The target is a tetracyclin repressor-like C-terminal domain-containing protein from Streptosporangiales.

Target sequence: MPAIAALRAFFTATMSQLTGNKAMVDLLAAGPPTNADLERCLSHLVRIGQEAVDRSRADRTLAPEVTAHDIAYQLLGLIRIAQLVPDGDPDAVGHQVDLALRGLAAR

Starting binder: MNLKDVLELFEVLYEILKKRYKRVIKELKKKNSKNFEEVDPEFKEALEKARKIVEKLEEEYEKEKKQ

Here is the predicted structure of the unmutated complex.
């Protein structure tokens, strides 16, 4: 599976679960995370991002300047967007997922 | 596919929610409340929904692994 397709599958699956669970998203954002919680979440996402970057070395489906941290930050940003979208509208969140992936994709 | 990656992310999120739930219970005990088991229903519902997501993903991952 190409790196960009694997990221699309991961982002889509993750955001689908979150949009169906607005209360969970709201509670995750309700107070400042501890530094340990933030680091654990970010570390997991960076690992996934690094696997995609490593795969893209061969298939070149990610833009060459994209880092593992860029990928992690895009998903964290999408989680924040899911908080802002009224009723967790899956079409609106899905459009934002698509925009993020276009930004990560090779030209 | 990335089913394991999704499962692991939601396990992390579930643990974060459990920590917040335990903190609420601890604060109620500090105030010597006899109703420390009475927690905001929305918080309890969100924690239960998160647990069900993890269970569903675990089941899907186990099916995929046996193929």
């Amino acid at each position: 599976m190409p790196a960009i397709a694997a990221l699309r599958a991961f982002f889509t699956a993750t955001m689908s679960q979150l949009t169906g669970n607005k209360a969970m998203v709201d509670l995750l954002a309700a107070g400042p995370p501890t530094n340990a919680d933030l680091e654990r979440c970010l570390s997991h996402l960076v690992r996934i991002g690094q696997e995609a970057v490593d795969r893209s070395r061969a298939d070149r489906t990610l833009a060459p300047e994209v880092t593992a941290h860029d990928i992690a930050y895009q998903l964290l940003g999408l989680i924040r967007i899911a908080q802002l979208v009224p009723d967790g509208d899956p079409d609106a969140v899905g459009h934002q997922v698509d925009l993020a992936l276009r930004g990560l994709a090779a030209r | 596919m990335n089913l394991k990656d999704v499962l692991e992310l939601f396990e992390v999120l579930y643990e974060i929610l459990k920590k917040r739930y335990k903190r609420v219970i601890k604060e109620l005990k500090k105030k010597n409340s006899k109703n420390f088991e009475e927690v905001d229903p929305e918080f309890k519902e969100a924690l239960e929904k998160a647990r069900k997501i993890v269970e569903k993903l675990e089941e899907e991952y186990e099916k995929e692994k046996k193929q």

All structures and outcomes here are predicted computationally, not measured by experiment.

Round 1. What do the replacements L9M and I16D do in the binder's first helix?

Result: The calculation disfavors them. Binder L9 lies against target F10, T14, H44 and L45, and I16 against target D37. The variant cannot be placed reliably, but an aspartate beside D37 would plausibly be repelled.

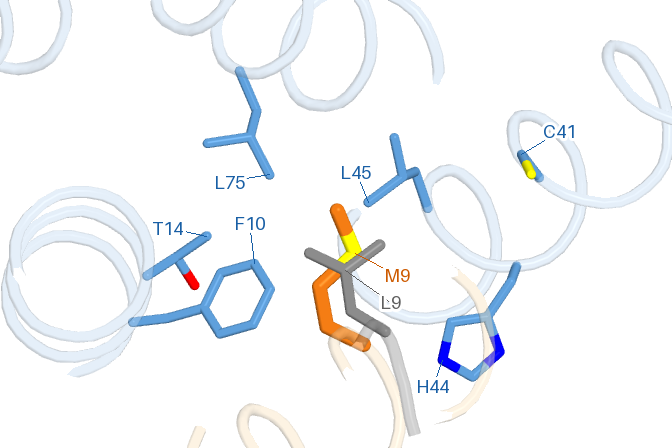
L9M near target F10, T14, H44 and L45, with the old side chain gray, the new one orange and target residues blue. Dashes in these pictures mark polar contacts in a single prediction; a bond that most other predictions lack is treated as absent in the text.

Round 2. How does the starting binder fare with K19Y, R20G and E42Q?

Result: It is strongly disfavored, and its binding geometry becomes uncertain. Tyrosine cannot keep K19's salt bridge to target D37, nor glycine R20's hydrogen bonds to the target backbone at L27, L28 and G31. These probably matter more than the change at E42, which only grazes the target.

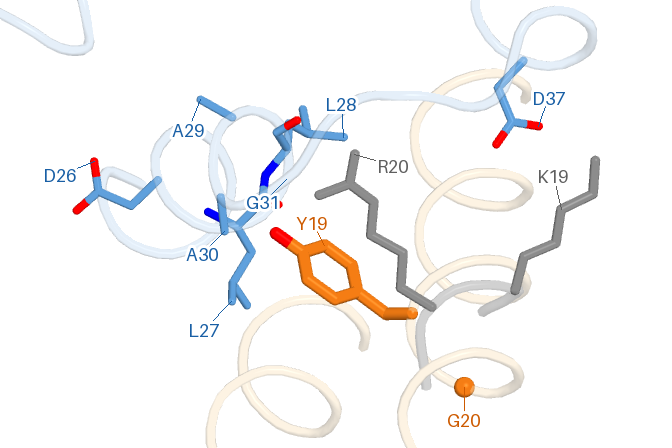
R20G and K19Y, laid onto the earlier pose, near target L27, L28, G31 and D37.

Round 3. What follows from L13F alone, midway along the first helix?

Result: This replacement is favored by the calculation and enters the working design. Leucine touches target M24 and L28; phenylalanine keeps both and adds L18, C41 and I79. The larger ring appears to fill hydrophobic space that leucine leaves empty.

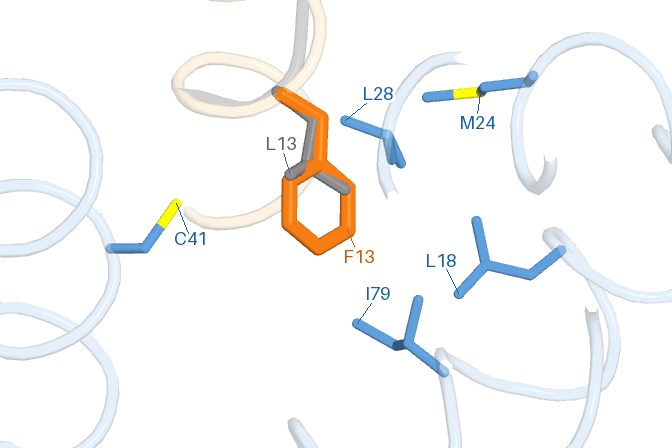
L13F among target L18, M24, L28, C41 and I79.

Round 4. What if the working design takes D5F, E8R and A50V?

Result: The calculation strongly disfavors the set and finds no dependable placement. Binder D5 and E8 both form salt bridges with target R47, so removing both acids and adding a positive charge may be costly. The effect of A50V, beside target M24, cannot be separated.

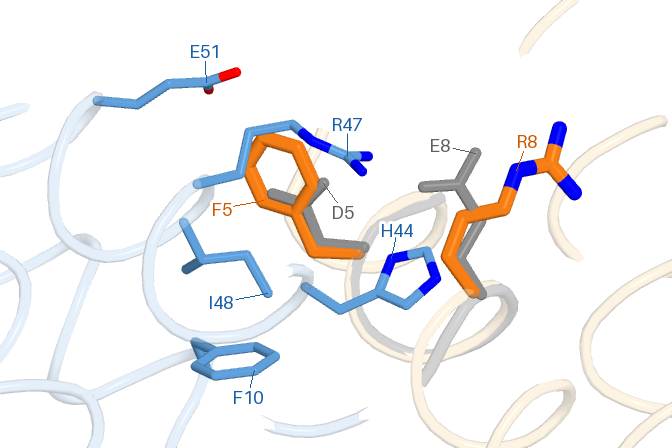
D5F and E8R near target F10, H44, R47 and I48.

Round 5. How do V12I in the first helix and A50L and K56R in the second compare?

Result: Together they are favored, and all are kept. I12 adds target H44 to valine's contacts with R40 and C41, L50 stays on target M24, and position 56 has no lasting contact. Binder A46 and I53 now touch M24 in place of binder F10 and F13. Fuller hydrophobic packing may explain the gain.

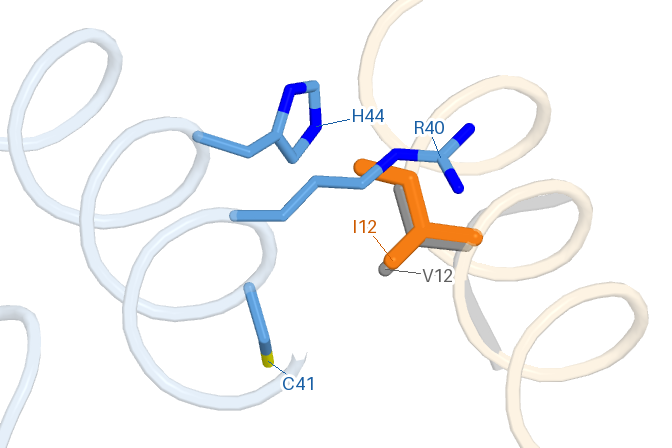
V12I beside target R40, C41 and H44.

Round 6. What comes of V6I, L9A and L50I?

Result: The trio is strongly disfavored. I6 gains target A13 and I50 retains target M24, but alanine at binder position 9 loses target T14, H44 and L45. Binder D5 also loses its bonds to target H44 and R47, suggesting that a cavity unsettles the first helix.

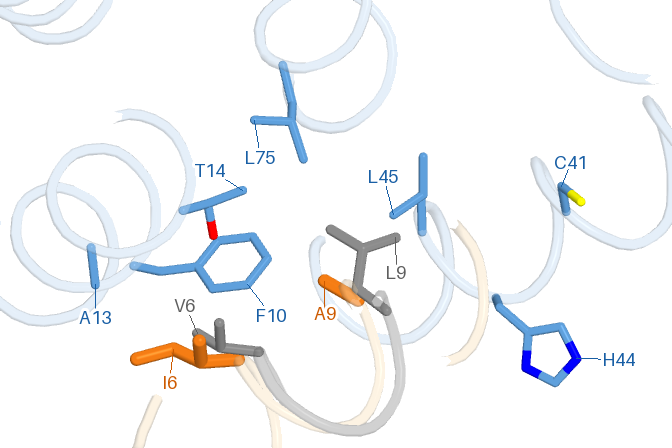
L9A and V6I near target F10, A13, T14, H44 and L45.

Round 7. How does the binder respond to L17I, R20F and K49R?

Result: The calculation disfavors them by a wide margin. I17 preserves contact with target L27 and L28, and position 49 stays peripheral. F20 rests on target P33 but cannot supply arginine's hydrogen bond to the L27 backbone, a possible source of the penalty.

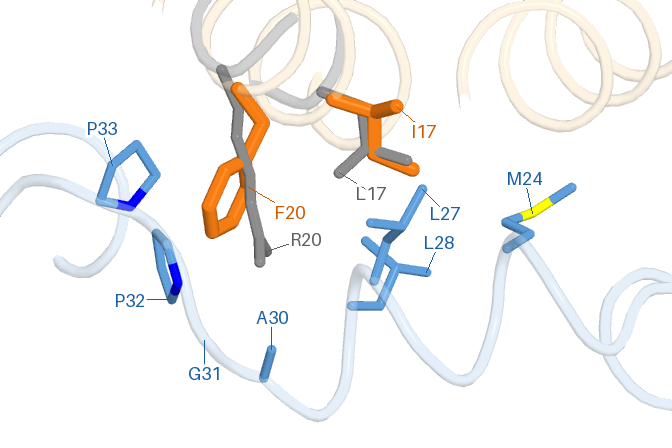
R20F and L17I near target L27, L28 and P33.

Round 8. What happens with V6I, E15Y and L57R?

Result: This variant is heavily disfavored and has no trustworthy docked structure. E15Y removes an acid paired with target R40, while V6 sits on target F10 and L57 merely brushes target Q17. The lost charge may contribute, though V6I has now appeared in two large setbacks.

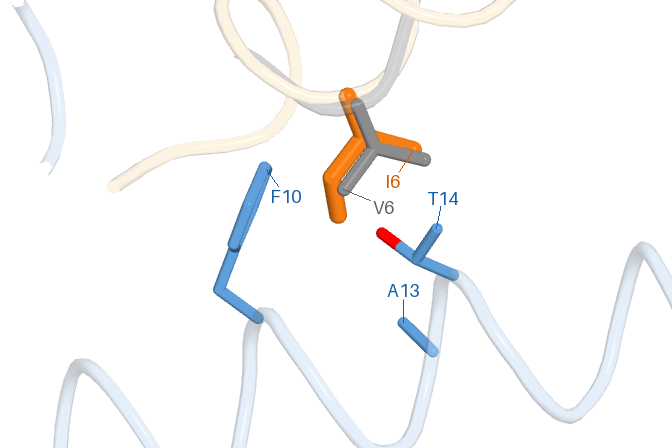
V6I near target F10, A13 and T14.

Round 9. What is the effect of N2I and E42I, one on each helix?

Result: The calculation favors the pair, which joins the working design. N2 has no stable partner, whereas I2 meets target M1, A9 and F10. I42 only skims target A23 and L27, so covering the nonpolar patch with I2 is the likelier explanation.

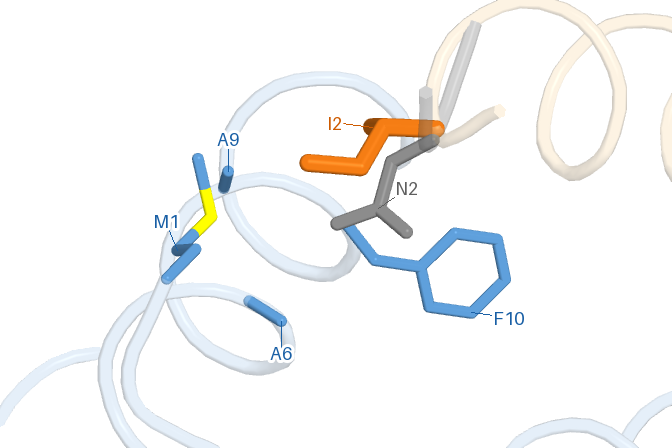
N2I beside target M1, A6, A9 and F10.

Round 10. What do I2S and D5F do at the start of the first helix?

Result: They are disfavored. Serine gives up all of I2's packing. F5 still lies on target F10 and I48 and touches E51, but lacks aspartate's salt bridge to target R47. Either loss could be responsible.

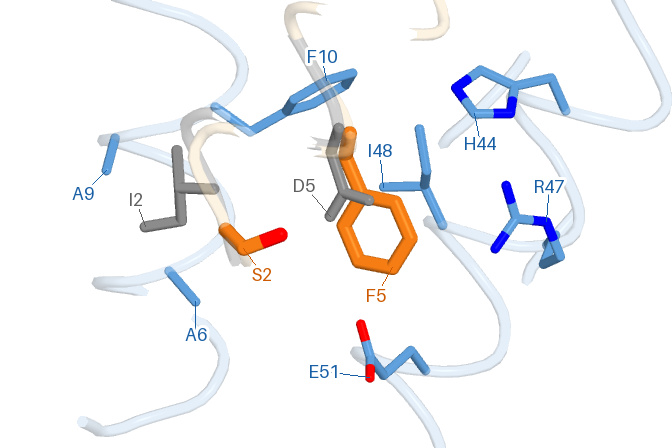
D5F and I2S near target A9, F10, R47, I48 and E51.

Round 11. How do E8F, E15A and A46M fare?

Result: The calculation disfavors this combination. M46 adds target L27 to its neighbors A23 and M24, and F8 stays on target H44. However, the salt bridges from binder E8 to target R47 and from binder E15 to target R40 both vanish, perhaps outweighing the extra packing.

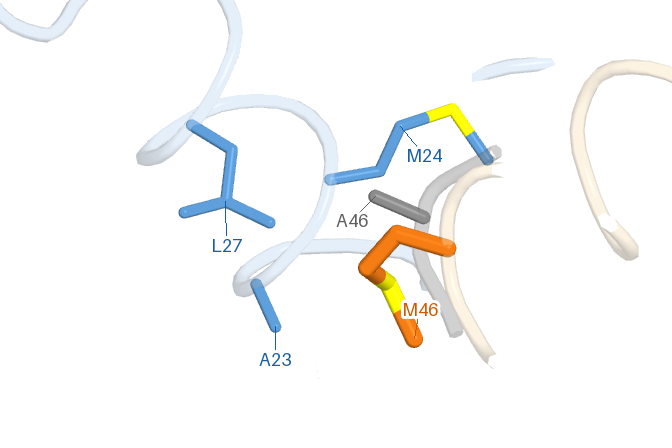
A46M beside target A23, M24 and L27.

Round 12. What does L9F do on its own?

Result: It is strongly disfavored. The ring keeps target T14, H44 and L45 and reaches I79, while binder F13 trades I79 for target M24. The two rings may compete for space, so additional contacts need not mean a better fit.

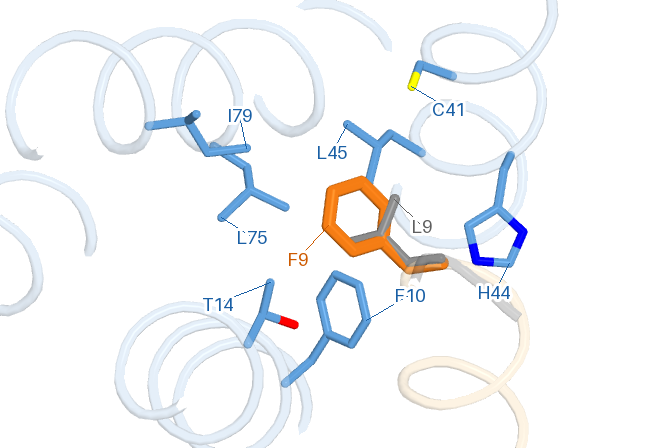
L9F among target T14, H44, L45 and I79.

Round 13. What about L9W with R23N?

Result: The calculation sharply disfavors the pair. W9 gains target C41 and I79 but leaves T14, and N23 loses only glancing contact with target P33 and T34. As with phenylalanine, the ring at position 9 is probably too bulky.

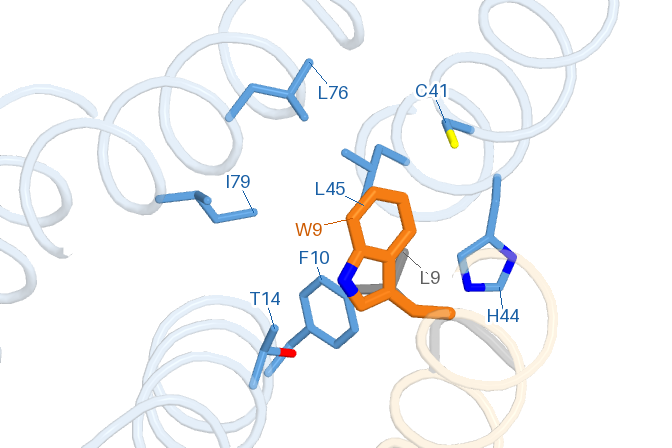
L9W among target T14, C41, H44, L45 and I79.

Round 14. How does the binder do with I2T, F10M and R20K?

Result: These replacements are disfavored. T2 hardly reaches the patch that I2 covers, and binder M10 keeps target Q17 but loses T14 and L18. K20 hydrogen-bonds to the target backbone at L27, L28 and A30, so reduced packing seems the likelier cause.

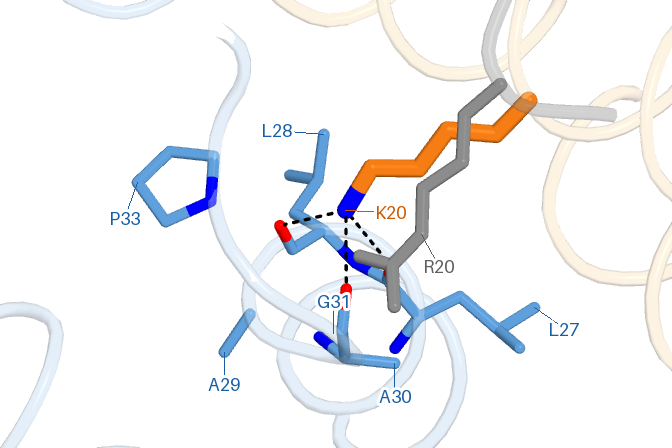
R20K near target L27, L28 and A30.

Round 15. What follows from L9I and L17F in the first helix?

Result: The calculation strongly disfavors them, although F17 extends from target L27 to M24 and L28. I9 exchanges target T14 for target F10, and binder I53 loses M24. Isoleucine's branching may fit poorly, or the new ring may crowd its neighbors; the contacts do not settle which.

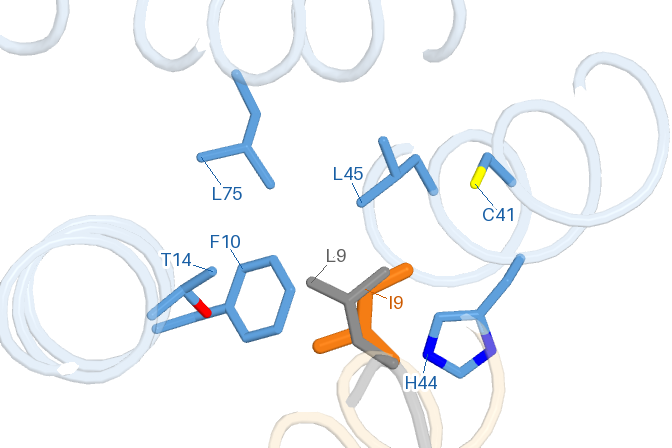
L9I near target F10, T14, H44 and L45.

Round 16. What comes of M1S at the binder's tip, with F43Y and K49F in the second helix?

Result: The set is favored and passes into the working design. Lysine touches only target N21, whereas F49 spans G20, N21 and M24. Binder E45 gains a hydrogen bond to N21 and contact with target A23. Since S1 has no regular partner and Y43 remains on target L27, the ring at 49 plausibly contributes most.

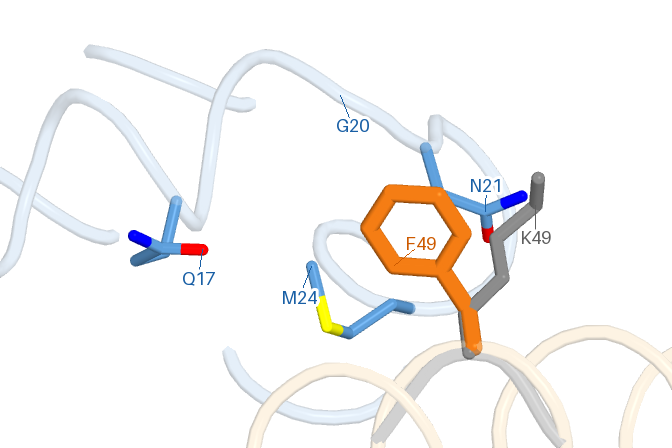
K49F beside target G20, N21 and M24.

Round 17. What happens with K19D, E45L and F49S?

Result: The calculation is about indifferent, and the working design stands. D19 sits near the like charge of target D37, lysine's former partner, but pairs with target R40. Binder L45 loses the hydrogen bond to target N21, while S49 forms one in place of the ring's packing. These exchanges may roughly cancel.

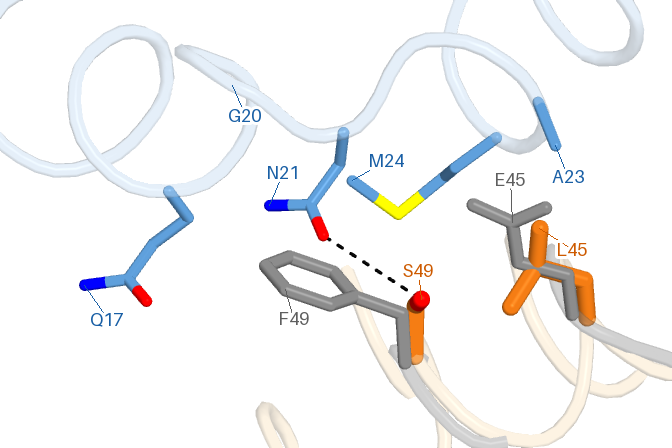
F49S and E45L near target G20, N21, A23 and M24.

Round 18. What does E8V do alone?

Result: It is neither favored nor disfavored appreciably, and is not adopted. Valine keeps the contact with target H44 but loses the salt bridge to target R47. That bridge seems dispensable, perhaps because binder D5 also pairs with R47.

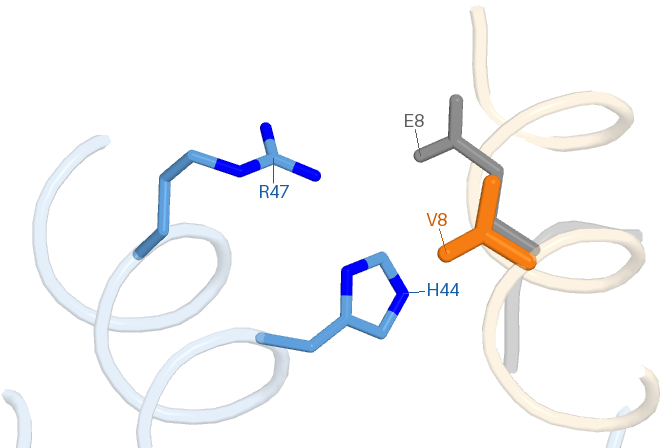
E8V beside target H44 and R47.

Round 19. How do L17M, R23Q and I53N compare?

Result: They are disfavored by the calculation. M17 adds target L28 to L27, and position 23 still only grazes target P33. N53 swaps packing on target Q17 and M24 for a hydrogen bond to Q17, and binder F13 loses target I79. The lost hydrophobic contacts may outweigh the gains.

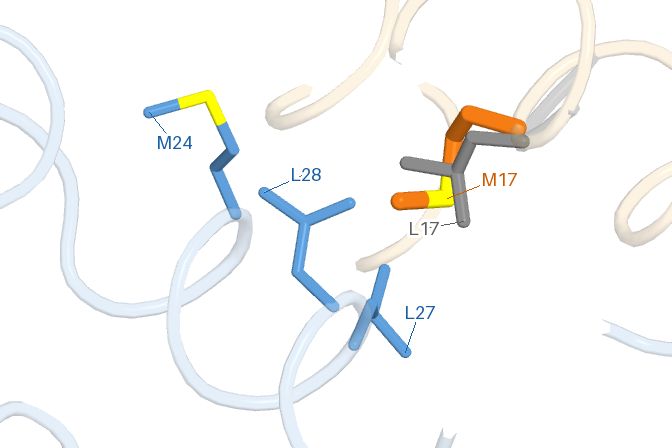
L17M near target M24, L27 and L28.

The best design is that of round 16, carrying M1S, N2I, V12I, L13F, E42I, F43Y, K49F, A50L and K56R. The calculation strongly favors it over the start and models its interface with confidence.

Final binder: SILKDVLELFEIFYEILKKRYKRVIKELKKKNSKNFEEVDPIYKEALEFLRKIVERLEEEYEKEKKQ

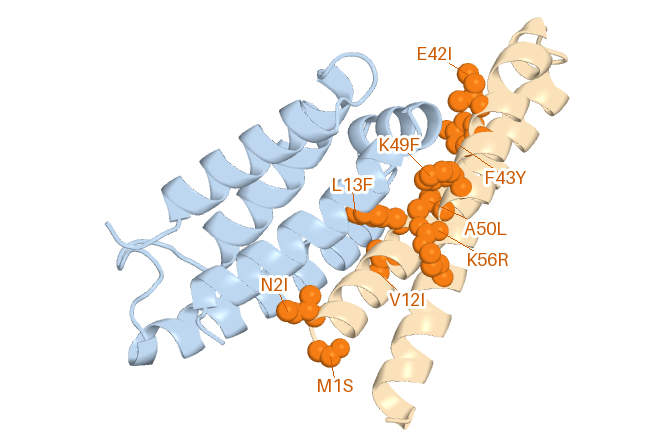
The final complex, with the target pale blue, the binder pale orange and side chains that differ from the start as orange spheres.

Against this target, the predictions favor a first helix with a closely fitted hydrophobic face: I2 on target M1, A9 and F10; L9 on target H44 and L45; binder F10 on target T14, Q17 and L18; I12 on target R40, C41 and H44; and F13 on target L28 and I79. Only the ring at 13 is shown to help by itself. On the second helix, they favor sizeable nonpolar side chains at 49, 50 and 53 around target M24, though 49 tolerates serine alongside other changes.

Around this core, the favored designs keep an acid at binder position 5 for target R47, another at 15 near target R40, and a hydrogen-bond donor at 20 for the target backbone at L27. The acid at 8 appears optional. The predictions argue against shrinking I2 to a polar residue, removing several charged partners at once and, most consistently, replacing L9: every variant with a smaller, larger or differently shaped side chain there is disfavored, although only phenylalanine is tested alone.